# Substitutions in an antibody against V-type ATP synthase subunit F

A lone tyrosine sits on a helix of the target, bacterial V-type ATP synthase subunit F, in a site otherwise rich in polar and charged side chains. The binder was an antibody Fv, numbered here sequentially along each chain. All structures and outcomes were computed, not measured.

Target: MSLNVVAIGNALQVSPWGFLGAKVIIPEKEDEQKELTNLLSDEKIGILLISNDLAVRNQYLLEKQHLHGPVVLVIPDGFEEDDPAGEALRKLVMEAIGVDLLGKERLNGNNN

Starting design: VH: QVQLTESGPGLVAPSQSLSITCTVSGFSHTEYIAHWVRQPPGKGLEWLVVIWVDGSADYNSALKSRLSISKDNSKSQVFLKMNSLQTDDTAMYYCARDLAMEYWGQGTTLTVSS VL: DIELTQSPATLSVTPGDSVSLSCRASQSVGRNFHWYQQKSHESPRLLIKYISERESGIPSRFSGSGSGTDFTLSINSVETEDFGMYFCQQFPGGQGTFGGGTKLEIK

Predicted complex (target, then binder):
């Protein structure tokens, strides 16, 4: 029962989600509307996490309803690990991906 | 309620520049995406440009050096400018709105002739 | 740039026939793929957006399907008002592009 999770936005806010198994996209400034438009209509994505700054800049795109698109969630600006809202979001994503964070293995290999 | 109306010069000589205007009436339009599309007589549709909500634009790569788009939110207008016109730029020019071009204007004809 | 190739160029049918119009993309466009109708002397009109979503007011005899690079517009039981040009389109992959069109005409 795992879902594809994609995180798009600025590196600071989105990179940590790669540790949890999300696909991370840090778009070039000139491509962000096009990349966001493609993701918002992608039926293969269960959850789309959007950095706060990207969401604010693209409210028009987020207001468009897509019958076959992901559930869209905004990463709160100033997100901290001990923040209750941030912890709830992290737990939701972990359940969607099906990642066992009690395990001691890293599933993301970019730390080699 | 939302209407798009294109206006332009109609007839222009070769090598001149085109300026055409799309006027949006009805609801507020500071939060919209607009496109320009043209259709030469008896031919298909050619996408020219989009202007995003933030005013940034993406252009048809074959025409990018000759095109520019801008908007004036106070007048609910979108402008297309095209330089170095040639006779094969003769076409109907449409503005269209939103991601899937849900709204189209009636078009304005440009004829490029000596 | 993504090229869209429509086939056939012309499709001659009798009212009541069911038809399919094809559009092939040179690379994947995801779900950002749309169909438009243009009747003689009129502006284009959106029929189907995002492959299969009928626009408000479009009759149920129109349907869209496909994925990746291969897309189909189907018209079940063509009516006389359906004759005209049909264009496929993708946006924004790279830049927006239209197919060359299919003319649906009376046989």
């Amino acid at each position: 029962m795992s879902l594809n999770v994609v995180a798009i936005g600025n590196a600071l806010q989105v990179s940590p989600w790669g540790f949890l198994g999300a696909k991370v996209i840090i778009p070039e400034k000139e491509d962000e509307q096009k990349e966001l438009t493609n993701l918002l209509s992608d039926e293969k994505i269960g959850i789309l996490l959007i950095s706060n700054d990207l969401a604010v800049r693209n409210q028009y795109l987020l207001e468009k309803q897509h019958l076959h698109g992901p559930v869209v969630l905004v990463i709160p600006d100033g997100f901290e690990e001990d923040d209750p809202a941030g912890e709830a979001l992290r737990k939701l994503v972990m359940e969607a991906i099906g990642v066992d964070l009690l395990g001691k293995e890293r599933l993301n290999g970019n730390n080699n | 309620q939302v209407q798009l109306t294109e206006s332009g010069p109609g007839l222009v000589a070769p090598s001149q520049s085109l300026s055409i205007t799309c006027t949006v009436s009805g609801f507020s339009h500071t939060e919209y995406i607009a496109h320009w599309v043209r259709q030469p007589p008896g031919k298909g549709l050619e996408w020219l440009v989009v202007i995003w909500v933030d005013g940034s634009a993406d252009y048809n790569s074959a025409l990018k050096s000759r095109l520019s788009i801008s908007k004036d939110n106070s007048k609910s207008q979108v402008f297309l400018k095209m330089n170095s016109l040639q006779t094969d730029d003769t076409a109907m020019y449409y503005c269209a709105r939103d991601l899937a071009m849900e709204y189209w204007g009636q078009g304005t004809t440009l004829t490029v002739s000596s | 740039d993504i090229e869209l190739t429509q086939s056939p160029a012309t499709l001659s049918v009798t009212p009541g026939d069911s038809v399919s119009l094809s559009c092939r993309a040179s690379q994947s466009v995801g779900r950002n793929f749309h169909w438009y109708q243009q009747k003689s002397h009129e502006s284009p009109r959106l029929l189907i957006k995002y492959i299969s979503e009928r626009e408000s007011g479009i009759p149920s005899r129109f349907s869209g399907s496909g994925s990746g690079t291969d897309f189909t517009l189907s018209i079940n039981s063509v009516e006389t008002e359906d004759f005209g040009m049909y264009f496929c389109q993708q946006f924004p992959g790279g830049q927006g592009t239209f197919g060359g069109g299919t003319k649906l005409e009376i046989k």

At the start, heavy I33 and V53 lay against that tyrosine, target Y60, and heavy W52 covered target Q33 and K34. The light chain met target N38, S41 and loop residues from E43 and H66 to H68. Each trial was compared with the reference, the best design up to then.

## Trial 1: heavy S56Q and L99K, light N32L

This variant ranked far worse. Heavy S56 had hydrogen-bonded to target Q33, heavy L99 had rested against target T37 and L61, and light N32 had hydrogen-bonded to target N38 and S41. No reliable complex was predicted. Adding charge at a hydrophobic contact or removing an amide from a polar one could each have been costly.

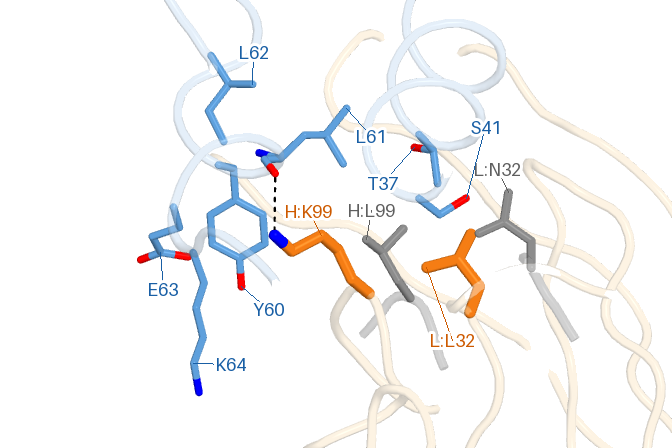
Heavy L99K and light N32L near target T37, S41, Y60 and L61, with old side chains gray, new ones orange and target residues blue. The close-ups each come from a single predicted structure, whose polar contacts are dashed; the text follows the consensus of the predictions, so the two can differ.

## Trial 2: light N32G

The substitution caused a large predicted loss. Glycine has no side chain to bond with target N38 and S41, which may explain why the binder's placement became uncertain.

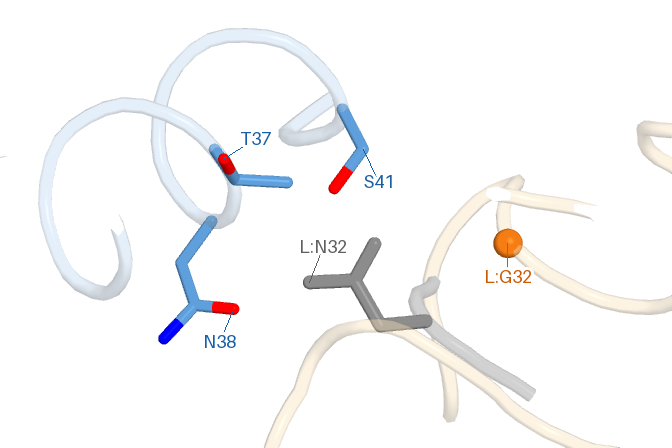
Light N32G beside target T37, N38 and S41.

## Trial 3: light G94Q

The variant underperformed in silico. This CDR-L3 glycine had only grazed target K34, too little contact to explain the result. Glutamine, which gave no dependable pose, may have restricted the loop's shape.

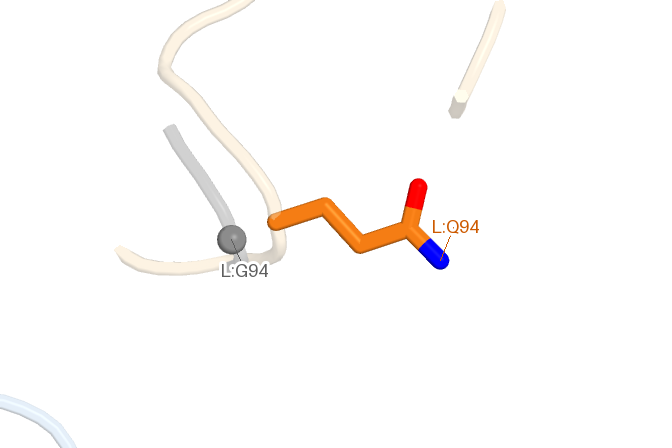
Light G94Q, with no target residue near enough to draw.

## Trial 4: light N32Q

The modelled interaction got weaker, though less sharply than with glycine. Glutamine kept the amide but extended it by one carbon, and the pose was unreliable. Bonding to target S41 and its neighbours probably depended on reach as well as chemistry.

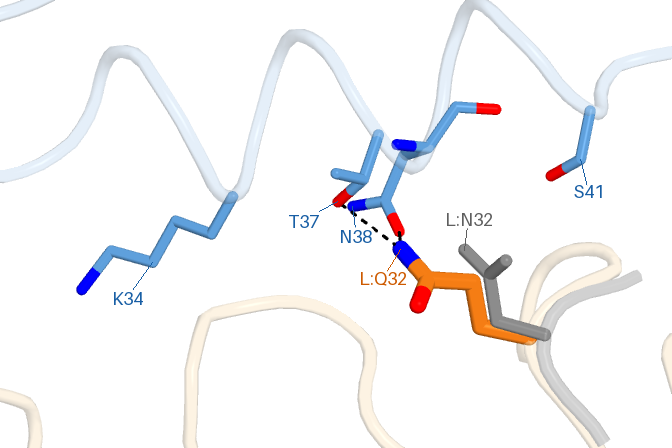
Light N32Q beside target K34, T37, N38 and S41.

## Trial 5: light R31K, N32P and P92S

Together these ranked far worse. Light R31 had formed a salt bridge with target E43 and leaned on H68, while light P92 had fitted against target K34 and T37. Lysine preserved the charge, but proline removed the amide of light N32. The complex was unresolved, and no single substitution could be blamed.

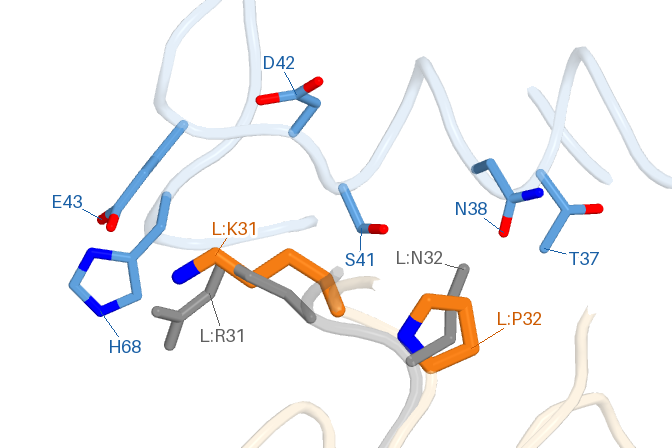
Light R31K and N32P overlaid on the earlier pose, near target N38, S41, E43 and H68.

## Trial 6: heavy D98E

This variant outperformed the start in silico and became the reference. In CDR-H3, glutamate kept the aspartate's hydrogen bond to target Y60 and salt bridge with K64. Elsewhere, light R31 gained a main-chain hydrogen bond with target S41, although heavy D58 came close to the like-charged target D31. The longer acid may have let the Fv settle more favorably while staying paired with the lysine.

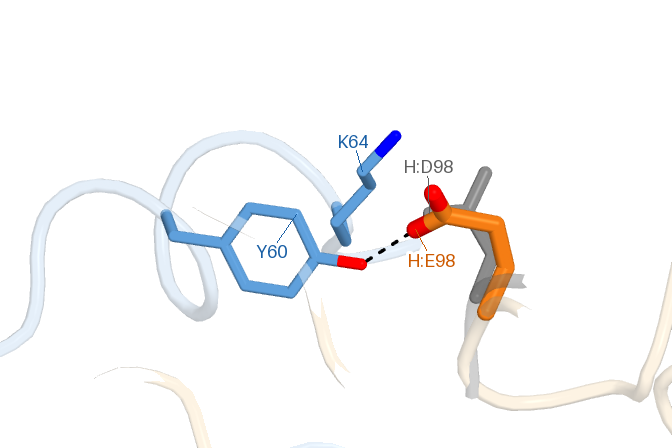
Heavy D98E with target Y60 and K64.

## Trial 7: heavy V53L

A large predicted loss followed. The CDR-H2 valine had touched target Y60 and made a backbone hydrogen bond to Q33. Leucine is also hydrophobic, yet gave no trustworthy pose, suggesting that the loop as it stood accommodated extra bulk poorly.

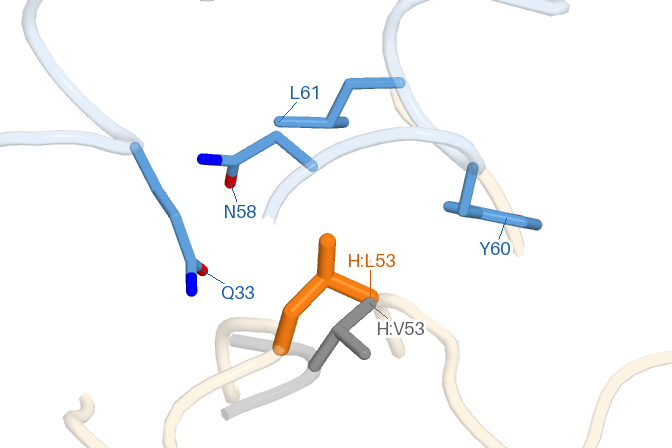
Heavy V53L among target Q33, N58, Y60 and L61.

## Trial 8: heavy V53I

Isoleucine also ranked far worse. It retained valine's branching and added just one carbon near target Y60, but the binder could not be placed with confidence. Branching alone was apparently not enough.

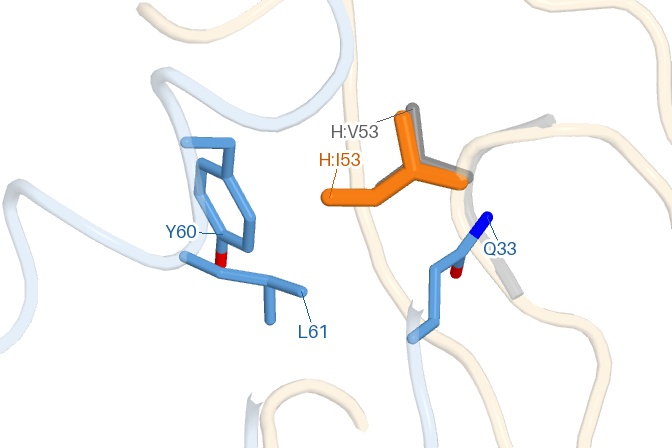
Heavy V53I beside target Q33, Y60 and L61.

## Trial 9: heavy E31F and V53F, light G93Y

The modelled interaction got much weaker. Heavy E31 had brushed target Y60, close to heavy V53, and light G93 had made a backbone hydrogen bond to target N38. Three new rings might have crowded the interface, but there was no reliable structure to confirm this.

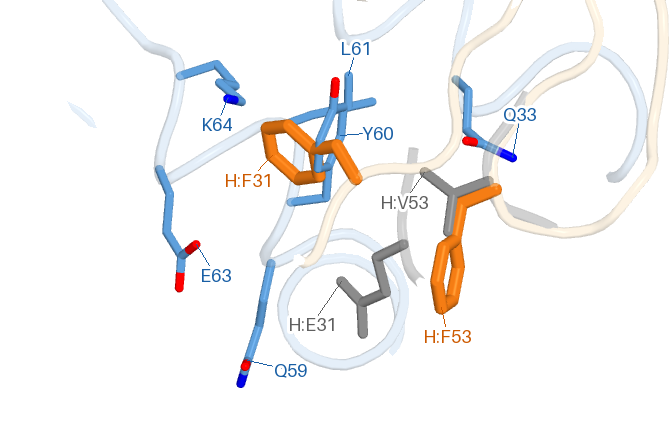
Heavy V53F and E31F overlaid on the earlier pose, near target Q33, Y60, L61 and K64.

## Trial 10: heavy Y32A, light N32G and Y50G

This combination underperformed by a wide margin, leaving the pose in doubt. It removed a marginal heavy Y32 contact with target Y60, the light N32 bond to target S41, and the light Y50 ring lying against target H66. Light N32G had already been costly alone, so the value of the two tyrosines remained unknown.

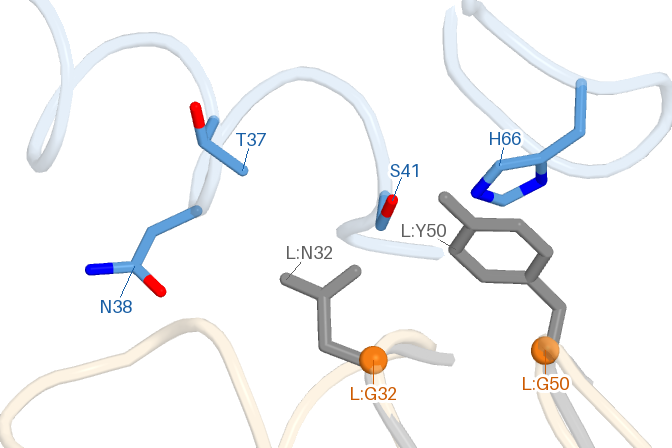
Light N32G and Y50G overlaid on the earlier pose, near target T37, N38, S41 and H66.

## Trial 11: heavy V53F

On its own, phenylalanine brought a large predicted loss. No dependable contacts replaced those of valine with target Q33 and Y60. Like leucine and isoleucine, it seemed too large for this version of CDR-H2.

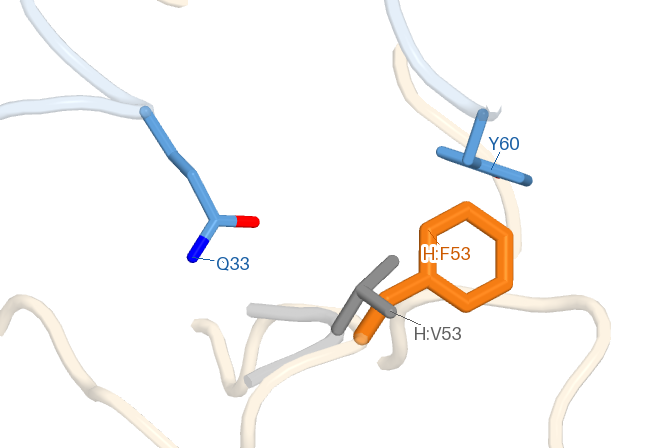
Heavy V53F overlaid on the earlier pose, beside target Q33 and Y60.

## Trial 12: heavy E98V, light R31S and N32S

The variant ranked far worse. It removed the charges that had paired with target K64 and E43, and shortened the side chain bonded to target S41. Losing polar anchors on both chains plausibly left the binder without a defined position.

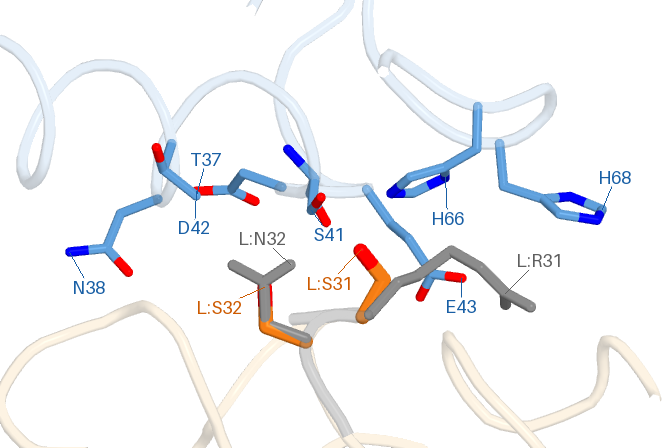
Light R31S and N32S overlaid on the earlier pose, near target N38, S41, E43 and H68.

## Trial 13: heavy I33F, S56K and E98W

These substitutions greatly weakened the modelled interaction, and the pose shifted. Heavy F33 and W98 both lay against target Y60, but the hydrogen bond to it and the salt bridge with K64 were gone. Heavy K56, replacing a serine at the fringe, bonded to the target K29 backbone and paired with E32, while approaching the positive target R57. The backbone bonds of heavy V53 to target Q33 and light R31 to target S41 also disappeared. The new contacts apparently did not repay these losses.

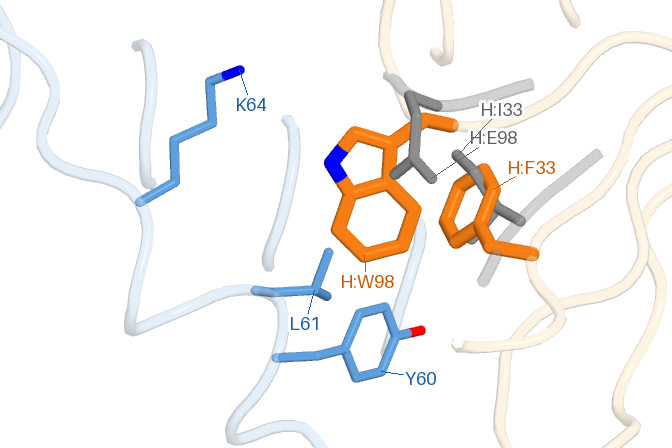
Heavy E98W and I33F with target Y60, L61 and K64.

## Trial 14: heavy V53F, D54N and D58T

This variant ranked far better and became the reference, retaining heavy D98E. Heavy F53 kept the backbone bond to target Q33 and spread its ring across Q33, Y60, L61 and K64. Heavy N54 still met target Q33, through a backbone hydrogen bond, but lacked the aspartate's salt bridge with K29. Heavy T58 gave up the salt bridge with target K34 and ended the like-charge approach to D31. Heavy S56 settled against target E30, while heavy E98 lost its bond to target Y60.

Since V53F alone had ranked far worse, the gain required one or both companions. Removing acids near the target's acidic E30–E32 stretch may have let the loop seat the ring, but the individual contributions were not isolated.

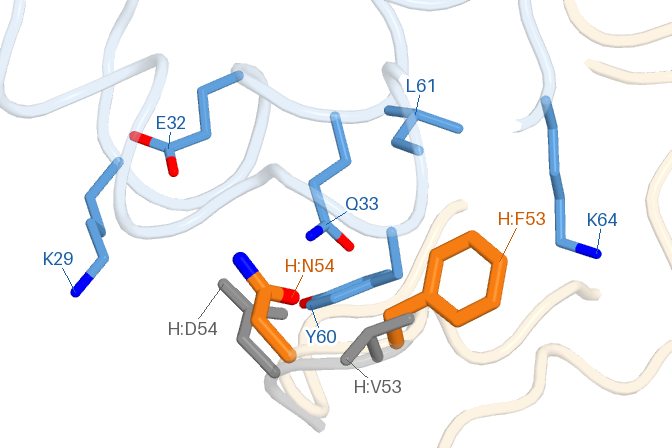
Heavy V53F and D54N near target K29, E32, Q33, Y60, L61 and K64.

## Trial 15: heavy F53N, light R31N and N32Y

The result was a large predicted loss. The variant gave up the heavy F53 ring and the light R31 charge facing target E43. It also put a bulky tyrosine where light N32 had bonded to target S41 and the T37 backbone. Any of these could explain the lack of a credible pose.

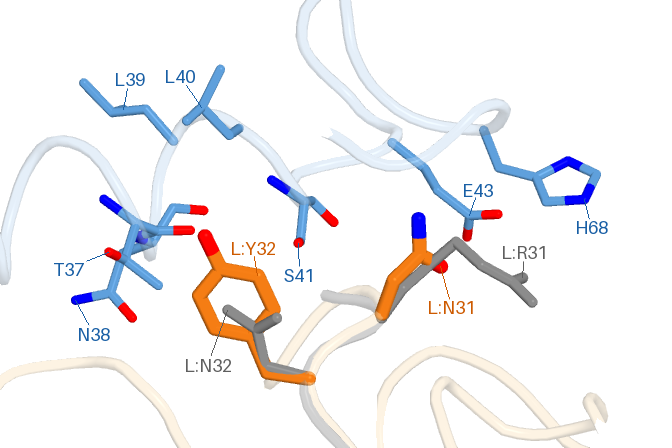
Light N32Y and R31N overlaid on the earlier pose, near target T37, N38, S41 and E43.

## Trial 16: light P92N

Asparagine underperformed badly in silico. The proline had nestled against target K34, T37 and N38, whereas its replacement only skimmed N38. Light N32 lost its bond to the target T37 backbone, and heavy E31 left target Y60. Heavy I33 gained contact with target Y60, and heavy F53 with R57 and N58, without compensating. Proline probably supplied both a compact surface and a stiff CDR-L3.

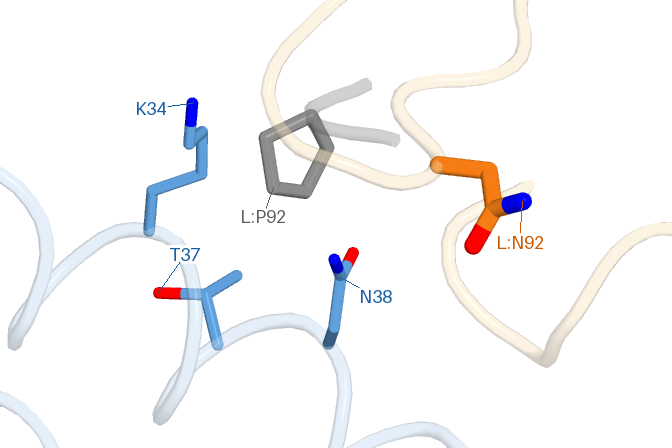
Light P92N beside target K34, T37 and N38.

## The final design and the target's preferences

The best design came from trial 14 and carried heavy V53F, D54N, D58T and D98E. It ranked far better than the start, with a confidently predicted interface.

Final design: VH: QVQLTESGPGLVAPSQSLSITCTVSGFSHTEYIAHWVRQPPGKGLEWLVVIWFNGSATYNSALKSRLSISKDNSKSQVFLKMNSLQTDDTAMYYCARELAMEYWGQGTTLTVSS VL: DIELTQSPATLSVTPGDSVSLSCRASQSVGRNFHWYQQKSHESPRLLIKYISERESGIPSRFSGSGSGTDFTLSINSVETEDFGMYFCQQFPGGQGTFGGGTKLEIK

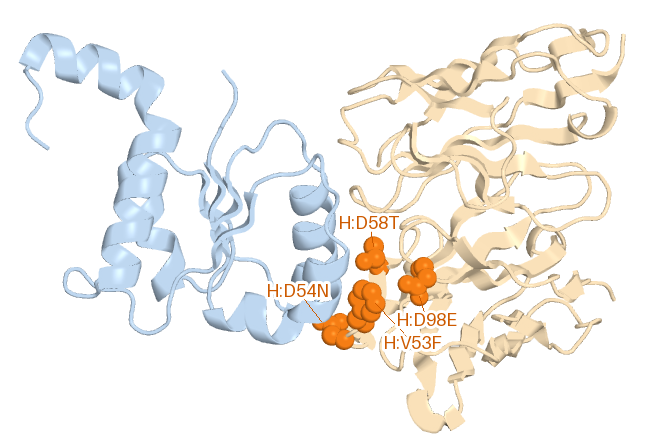
The final complex, with the target pale blue, the binder pale orange and substituted side chains as orange spheres.

On the heavy chain, the predictions favored an aromatic ring at position 53 against target Y60 and L61, but only in the design with neutral N54 and T58. They also favored glutamate at 98 opposite target K64. Heavy W52 and L99 supplied hydrophobic contacts with target Q33, K34, T37 and L61, though neither was tested alone.

On the light chain, they favored the short amide of N32 beside target S41, proline at 92 against the K34–N38 helix, and glycine at 94. Light R31 paired with target E43 and light Y50 met target H66, but both were only changed in combinations.

The predictions argued against replacing light N32, removing the charges that face target K64 and E43, or enlarging heavy 53 without changing its CDR-H2 neighbours.